The target was an ArpU family transcriptional regulator from the Terrabacteria group.

Target sequence: MELFPTANRSDMQLARSLLNRYTRMRKTVDSLSARNAIGEKERLVMEEYRRKTEAVEMAVSLIMDDNVRRVMEFRFIRGNTRWGTVSRFSSITDRSVDRRIVRGVESVAETLKLIGLI

Starting minibinder: FSKTEREELRELTLAKLRHSQSFKRSAERLLRSYQARGPSKTNNEHIIKLKAAIKFAEMLIRDYKGEL

Backbone model:
Amino acid sequence: MELFPTANRSDMQLARSLLNRYTRMRKTVDSLSARNAIGEKERLVMEEYRRKTEAVEMAVSLIMDDNVRRVMEFRFIRGNTRWGTVSRFSSITDRSVDRRIVRGVESVAETLKLIGLI
Amino acid sequence: FSKTEREELRELTLAKLRHSQSFKRSAERLLRSYQARGPSKTNNEHIIKLKAAIKFAEMLIRDYKGEL
Repeated sequence: MELFPTANRSDMQLARSLLNRYTRMRKTVDSLSARNAIGEKERLVMEEYRRKTEAVEMAVSLIMDDNVRRVMEFRFIRGNTRWGTVSRFSSITDRSVDRRIVRGVESVAETLKLIGLI
Repeated sequence: FSKTEREELRELTLAKLRHSQSFKRSAERLLRSYQARGPSKTNNEHIIKLKAAIKFAEMLIRDYKGEL
């Protein structure tokens, strides 16, 4: 590890994939952890998803720009659609919401790359 | 899991553990380097991110050790 990483196109795609899957992975972890007993393969999936969801949560929380972070939290952590997000942040244009998401994905990708998840 | 599958899982976990430990050591060295430079907005942001990354690596190390 020499310097803080920058996100390339592939890093952005991987980060976007994890962000889009966050809600489903979080629900899987919650469901499996609530059971009295699970199979060994289910435990491995649960632990993998827990690591990924905790990494995504941390990466979003480390977005330094408050405006970008709030959009990213609403869109991906709280699990709202793009349209719902544009409606929630109605004081700015659709394009501005999209640009904030792009910058947020870049920041998340950099953090996920830093910790070796991607 | 079959016996062969268990052996493969163990070797994978050991590799992940070694990687996480190596990453943690590297991140700690880098953190000390940034802490020695004195405050700036960029430097402070790097310190915050490195501390979070080290904490995450510590969780990974605990997890992987528990799987062995």

All structures and binding effects described here were predicted by a model rather than measured, so experiments might show otherwise.

The first mutant, T4→E, had essentially no predicted effect. Neither threonine nor glutamate at this position in the binder's first helix kept in contact with the target, so the added charge presumably had no partner there. The starting design was retained.

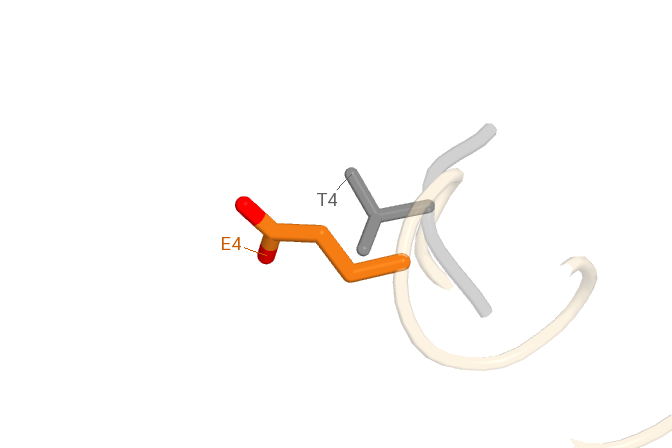
T4→E, with the old side chain gray and the new one orange; target residues, blue in close-ups, are too distant to appear here. The close-ups each come from a single predicted structure, whose polar contacts are dashed; the description keeps to bonds found in a majority of the models.

H19→F + L50→M was strongly disfavored by the calculation. Binder H19, in helix 1, had made no lasting contact, while L50, in helix 2, had rested against target F4. The mutant could not be placed reliably on the target, and neither mutation could be blamed individually.

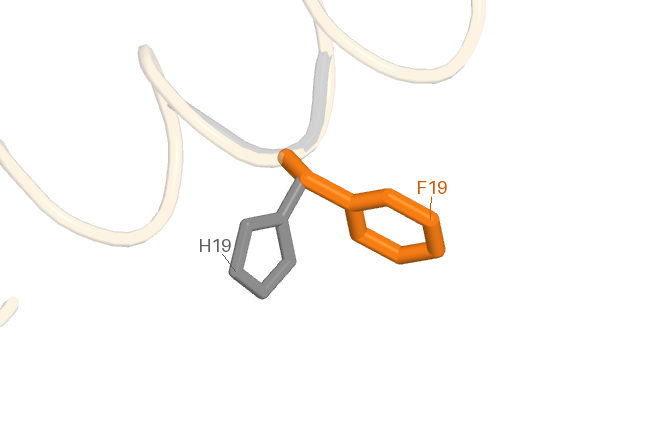
H19→F, with the mutant superimposed on the earlier pose and no target residue near enough to draw.

F1→Q was expected to reduce affinity. The binder's N-terminal phenylalanine had lain against target E40, K41 and L44, whereas glutamine found no steady partner. The salt bridge from binder R6 to target E40 also disappeared, and binder K16 came near the like charge of target R51. A polar amide was probably a poor substitute for a ring covering leucine and the hydrocarbon stems of charged residues.

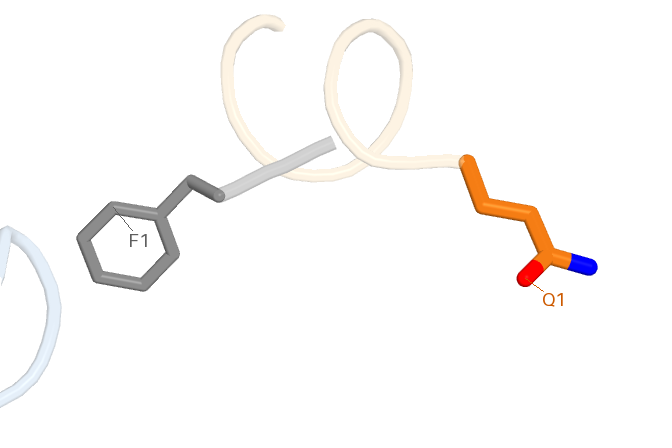
F1→Q, with the old binder superimposed on the new pose and no target residue within drawing range.

With F1→S + L60→H, the predicted effect was strongly negative. The mutations removed the ring that met target E40, K41 and L44 and the helix 2 leucine that lay along target R51. No dependable binding pose emerged. Lost nonpolar packing was a plausible cause, although the share due to each site was unknown.

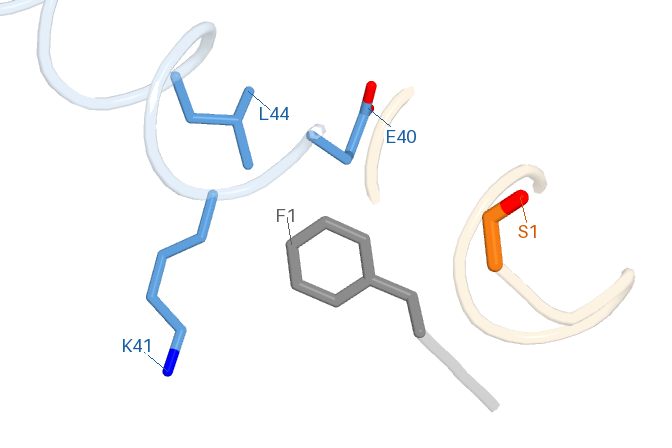
F1→S beside target E40, K41 and L44.

R6→E made the binder much less likely to bind, by the model. This helix 1 arginine had formed a salt bridge with target E40, and the glutamate held no contact in its place. Reversing the charge probably turned an attraction into a repulsion.

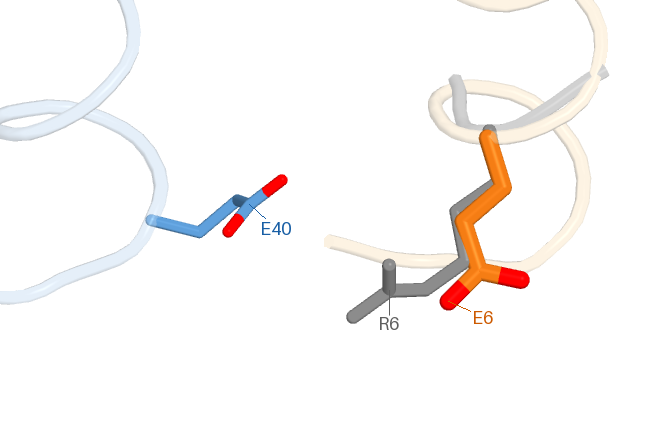
R6→E with target E40.

The calculation was largely indifferent to H46→K. Histidine and lysine at this helix 2 position both leaned on target F4, suggesting that the methylene groups of lysine could stand in for the ring. The mutation was not kept.

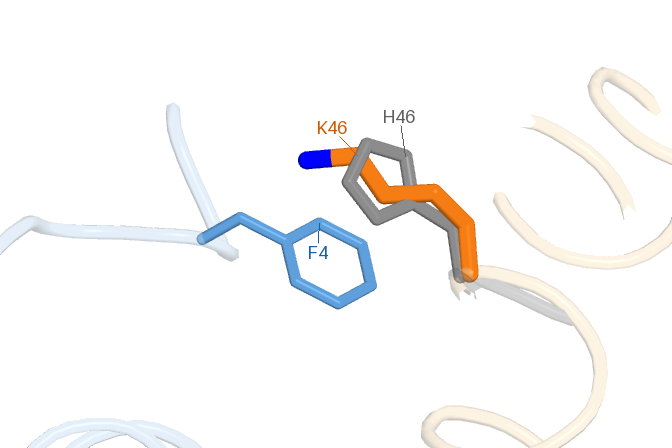
H46→K next to target F4.

D63→Y was expected to reduce affinity sharply. The aspartate, late in helix 2, had paired with target R50 and R51, despite lying near the like charge of target E47. With tyrosine, the model found no convincing arrangement of the complex. A bulky, neutral ring was apparently unsuited to these arginines.

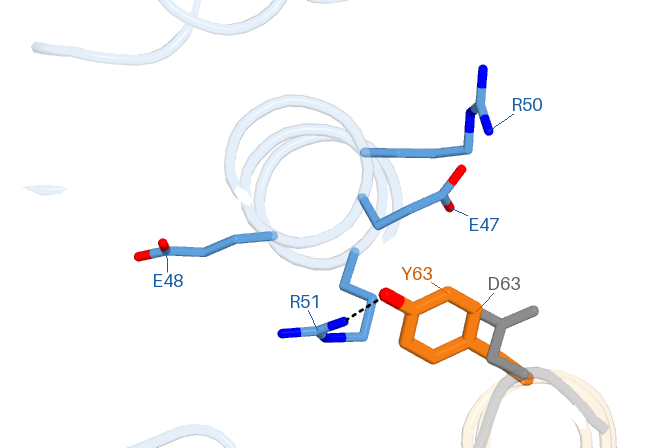
D63→Y among target E47, E48, R50 and R51.

The predicted effect of Y34→W was negative. Tyrosine in helix 1 had packed against target F4, but tryptophan met the neighboring L3 instead. The larger indole may have fitted less well against the target's N-terminal loop.

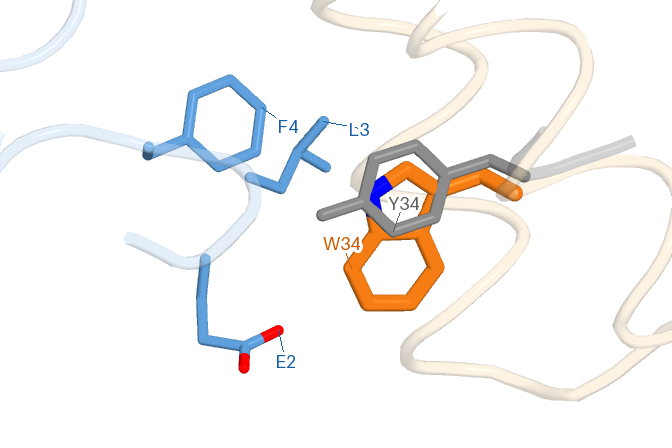
Y34→W with target E2, L3 and F4.

A52→W + E67→Y, both in helix 2, was heavily disfavored by the calculation. Tryptophan retained the alanine's contacts with target M58 and L62 and also reached S61, while tyrosine gave up the glutamate's salt bridge to target R51. Crowding at position 52, the missing charge at 67, or both could have been responsible.

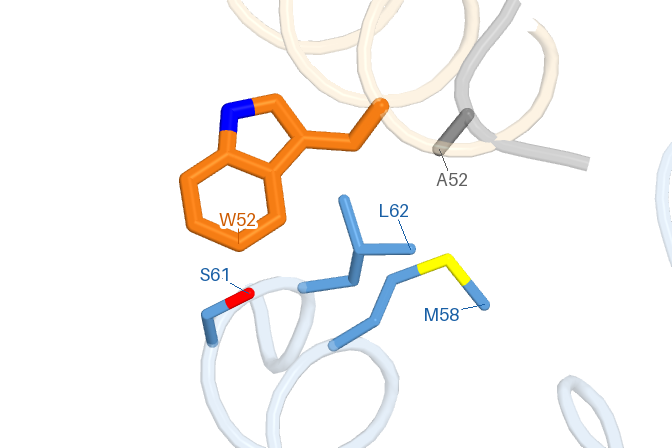
A52→W against target M58, S61 and L62.

At the same positions, A52→G + E67→K was less likely to bind, by the model. Glycine only grazed target M58 and L62, and lysine paired with target E47 instead of R51. The binder also lost the salt bridges from its R6 to target E40 and from its D63 to target R51. The new ion pair seemingly could not offset these losses, and glycine may also have loosened the helix.

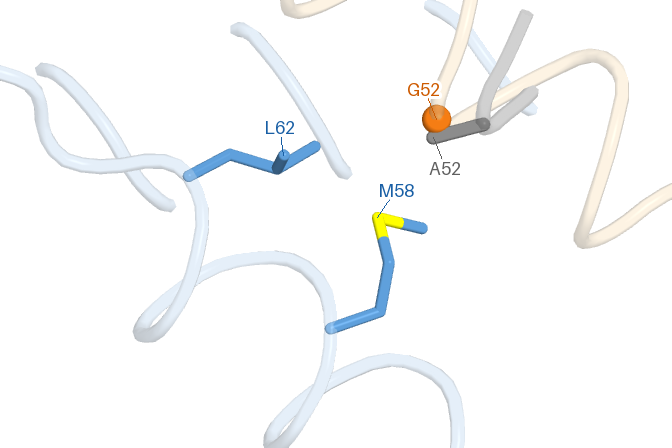
A52→G with target M58 and L62.

Y34→F left predicted affinity about where it was. Phenylalanine kept the contact with target F4 and also touched L3, suggesting that the ring mattered more than the hydroxyl in this background. The starting sequence remained the best design so far.

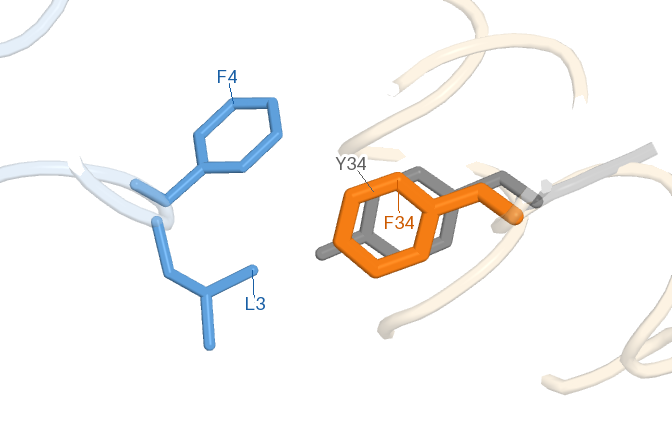
Y34→F beside target L3 and F4.

D63→E was favored by the calculation. Glutamate preserved the salt bridges to target R50 and R51 and, in this structure, avoided the close approach to target E47. Farther off, binder Y34 gained a hydrogen bond to the backbone of target F4, and binder F23 exchanged target M1 for G116. The extra methylene may have let the carboxylate reach the arginines while the binder settled more comfortably. This mutant became the best design so far.

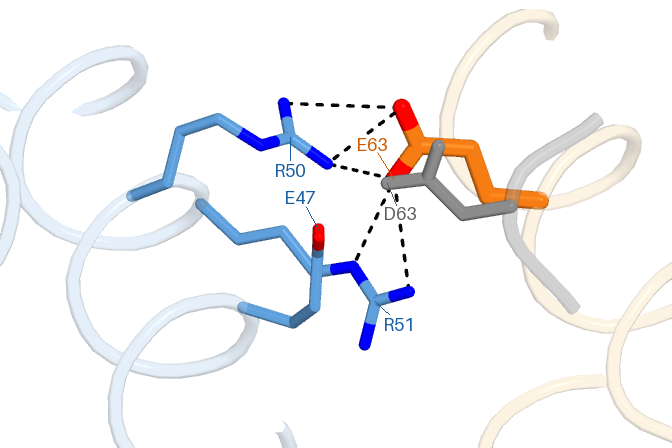
D63→E with target E47, R50 and R51.

Added to that design, L50→M had a large negative predicted effect. Leucine had by now touched both F4 and L114 of the target, but methionine reached only L114. Binder F23, L30 and R37 also lost their packing with target G116, E2 and M1, respectively. In these surroundings, methionine seemed to disturb the hold on both ends of the target chain.

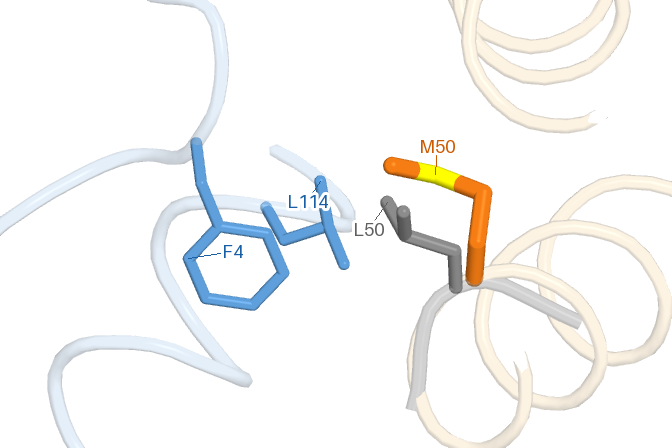
L50→M with target F4 and L114.

L50→M + E63→D was expected to reduce affinity greatly. Here methionine touched both target F4 and L114, and aspartate still paired with target R50 and R51, so the local contacts explained little. Elsewhere, binder F23 again left target G116, and binder R37 lost its hold on target M1 and the E2 backbone. The result agreed with the separate comparisons at these positions.

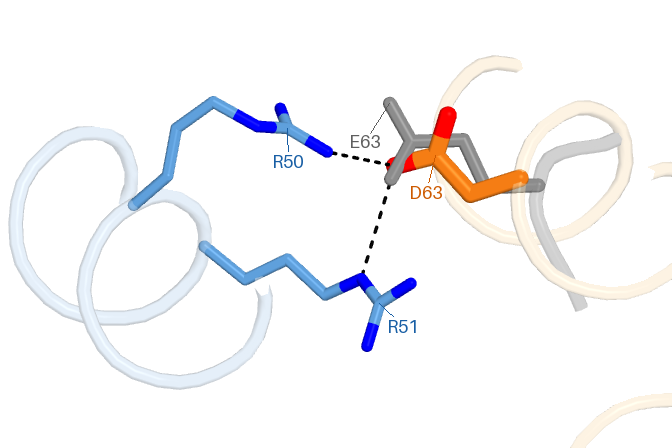
E63→D beside target R50 and R51.

On its own, H19→F made the best design so far much less likely to bind, by the model. The histidine had no persistent target contact, and the mutant yielded no trustworthy pose, so contacts offered no explanation. A position without an obvious partner was not necessarily free to change.

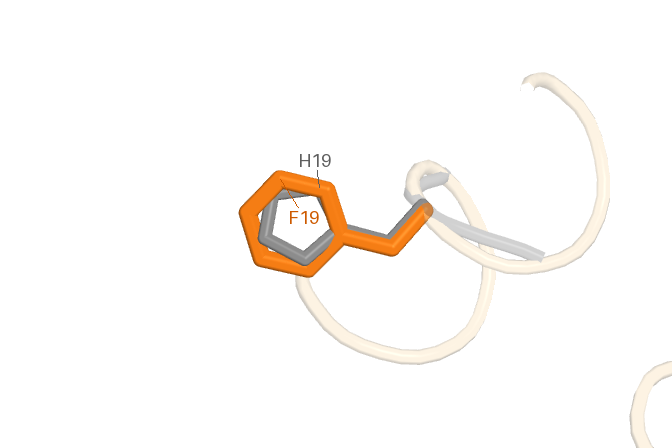
H19→F, with the mutant overlaid on the earlier design's pose and no target residue close enough to show.

The calculation strongly disfavored F1→Y + R29→Y. Tyrosine at position 1 covered target E40, K41 and L44 as phenylalanine had, while tyrosine at 29, in helix 1, lost the arginine's glancing contact with target E2. The hydrogen bond from binder Y34 to target F4 vanished too. Removing a positive charge near E2 may have hurt, but the new hydroxyl at position 1 could not be excluded as a cause.

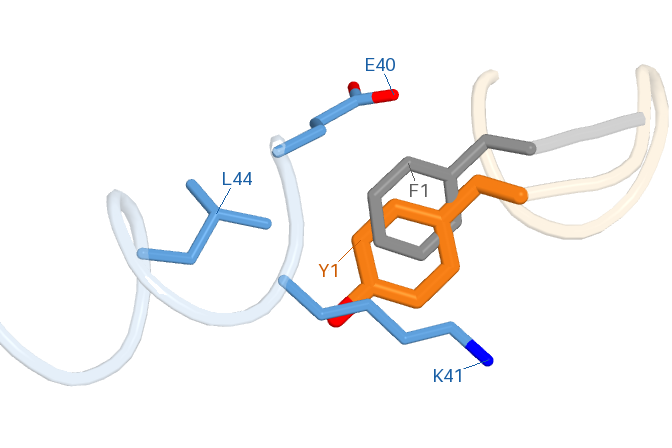
F1→Y against target E40, K41 and L44.

F23→M + L50→M was expected to enhance affinity. Binder M23, in helix 1, kept the phenylalanine's contacts with target I115 and G116, and M50 stayed on target F4, although both positions let go of target L114. Binder K49 gained packing on target L62, while Y34 lost its packing on target F4. Because L50→M alone had been strongly disfavored, the change at 23 evidently rescued it. Perhaps a flexible chain accommodated M50 where a rigid ring could not; F23→M was not tested with leucine at 50. Both mutations were carried forward with E63.

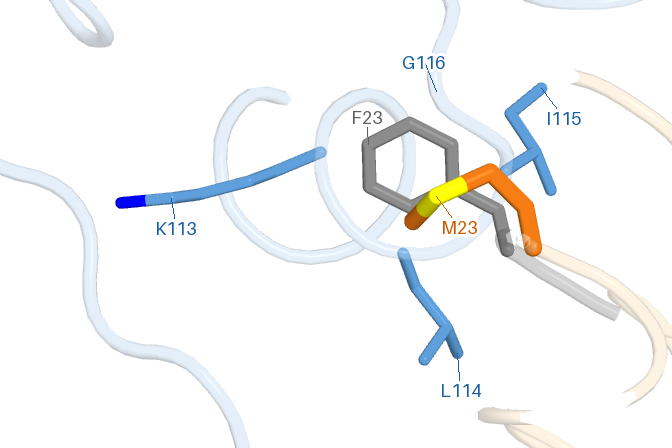
F23→M with target K113, L114, I115 and G116.

For R6→N, the predicted effect was negative. The short, neutral asparagine lost the salt bridge to target E40 and formed nothing lasting in exchange. Together with R6→E, this suggested that the long, positive side chain was useful in itself, and arginine was retained.

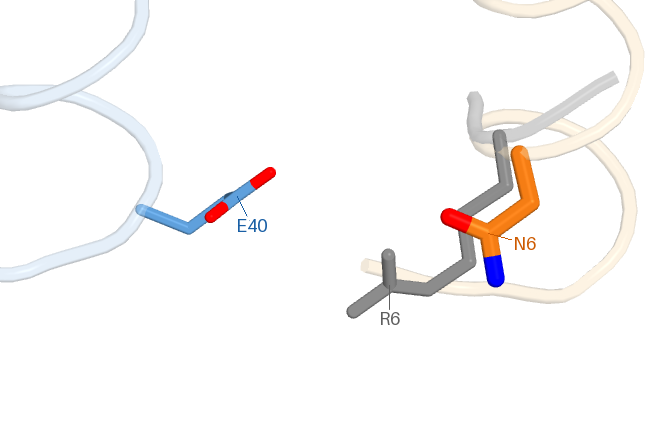
R6→N with target E40.

A57→L made the binder more likely to bind, by the model. Alanine at this helix 2 position had no stable target contact, whereas leucine reached target I115. Binder Y34 also gained packing against target L3 and F4, although H19 no longer packed against target G116. The larger aliphatic side chain probably filled unused space beside a hydrophobic part of the target, and it was kept.

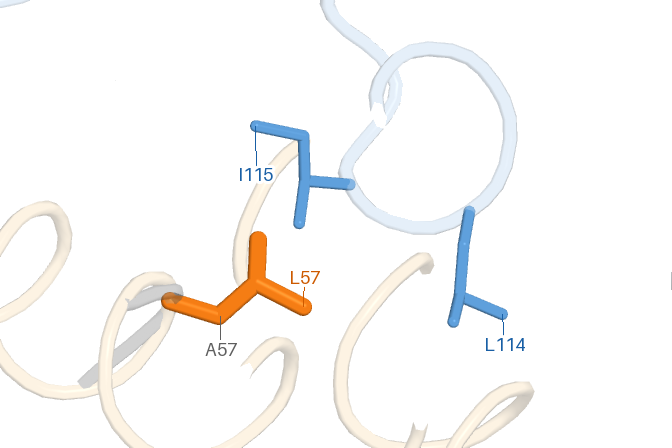
A57→L beside target L114 and I115.

The best design overall combined F23→M + L50→M + A57→L + D63→E. The calculation favored it strongly over the starting design and modelled its interface with confidence.

Final sequence: FSKTEREELRELTLAKLRHSQSMKRSAERLLRSYQARGPSKTNNEHIIKMKAAIKFLEMLIREYKGEL

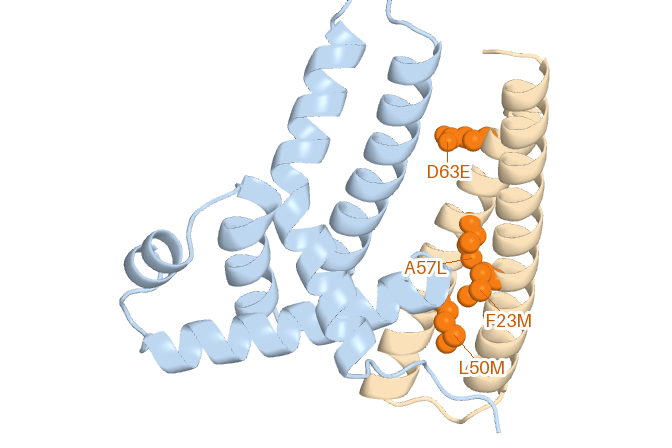
The final complex, with the target pale blue, the binder pale orange and the side chains changed from the start shown as orange spheres.

Taken together, the predictions favored a binder that laid nonpolar side chains against both ends of the target chain. Binder L30, Y34 and M50 gathered around target F4, while M23 and L57 covered target I115. Position 34 accepted tyrosine or phenylalanine better than tryptophan, position 57 preferred leucine to alanine, and methionine at 50 was favored only alongside methionine at 23. Binder F1, against target E40, K41 and L44, was best left as phenylalanine. Binder F56 lay on target E54, A55, M58 and I115, but its importance was not tested.

The predictions also favored complementary charges: arginine at binder position 6 for target E40, and an acid at 63, preferably glutamate, for target R50 and R51. E63 lay near target E47 again in the final complex, so reach was a likelier explanation for its advantage than relief from repulsion. Alanine at 52 and glutamate at 67 were worth keeping, though they were only varied together. The changes to avoid, by the model, were removing or reversing these charges, placing a polar residue at position 1, and replacing binder H19 with phenylalanine; in the final design, that histidine formed a hydrogen bond to the backbone of target G116.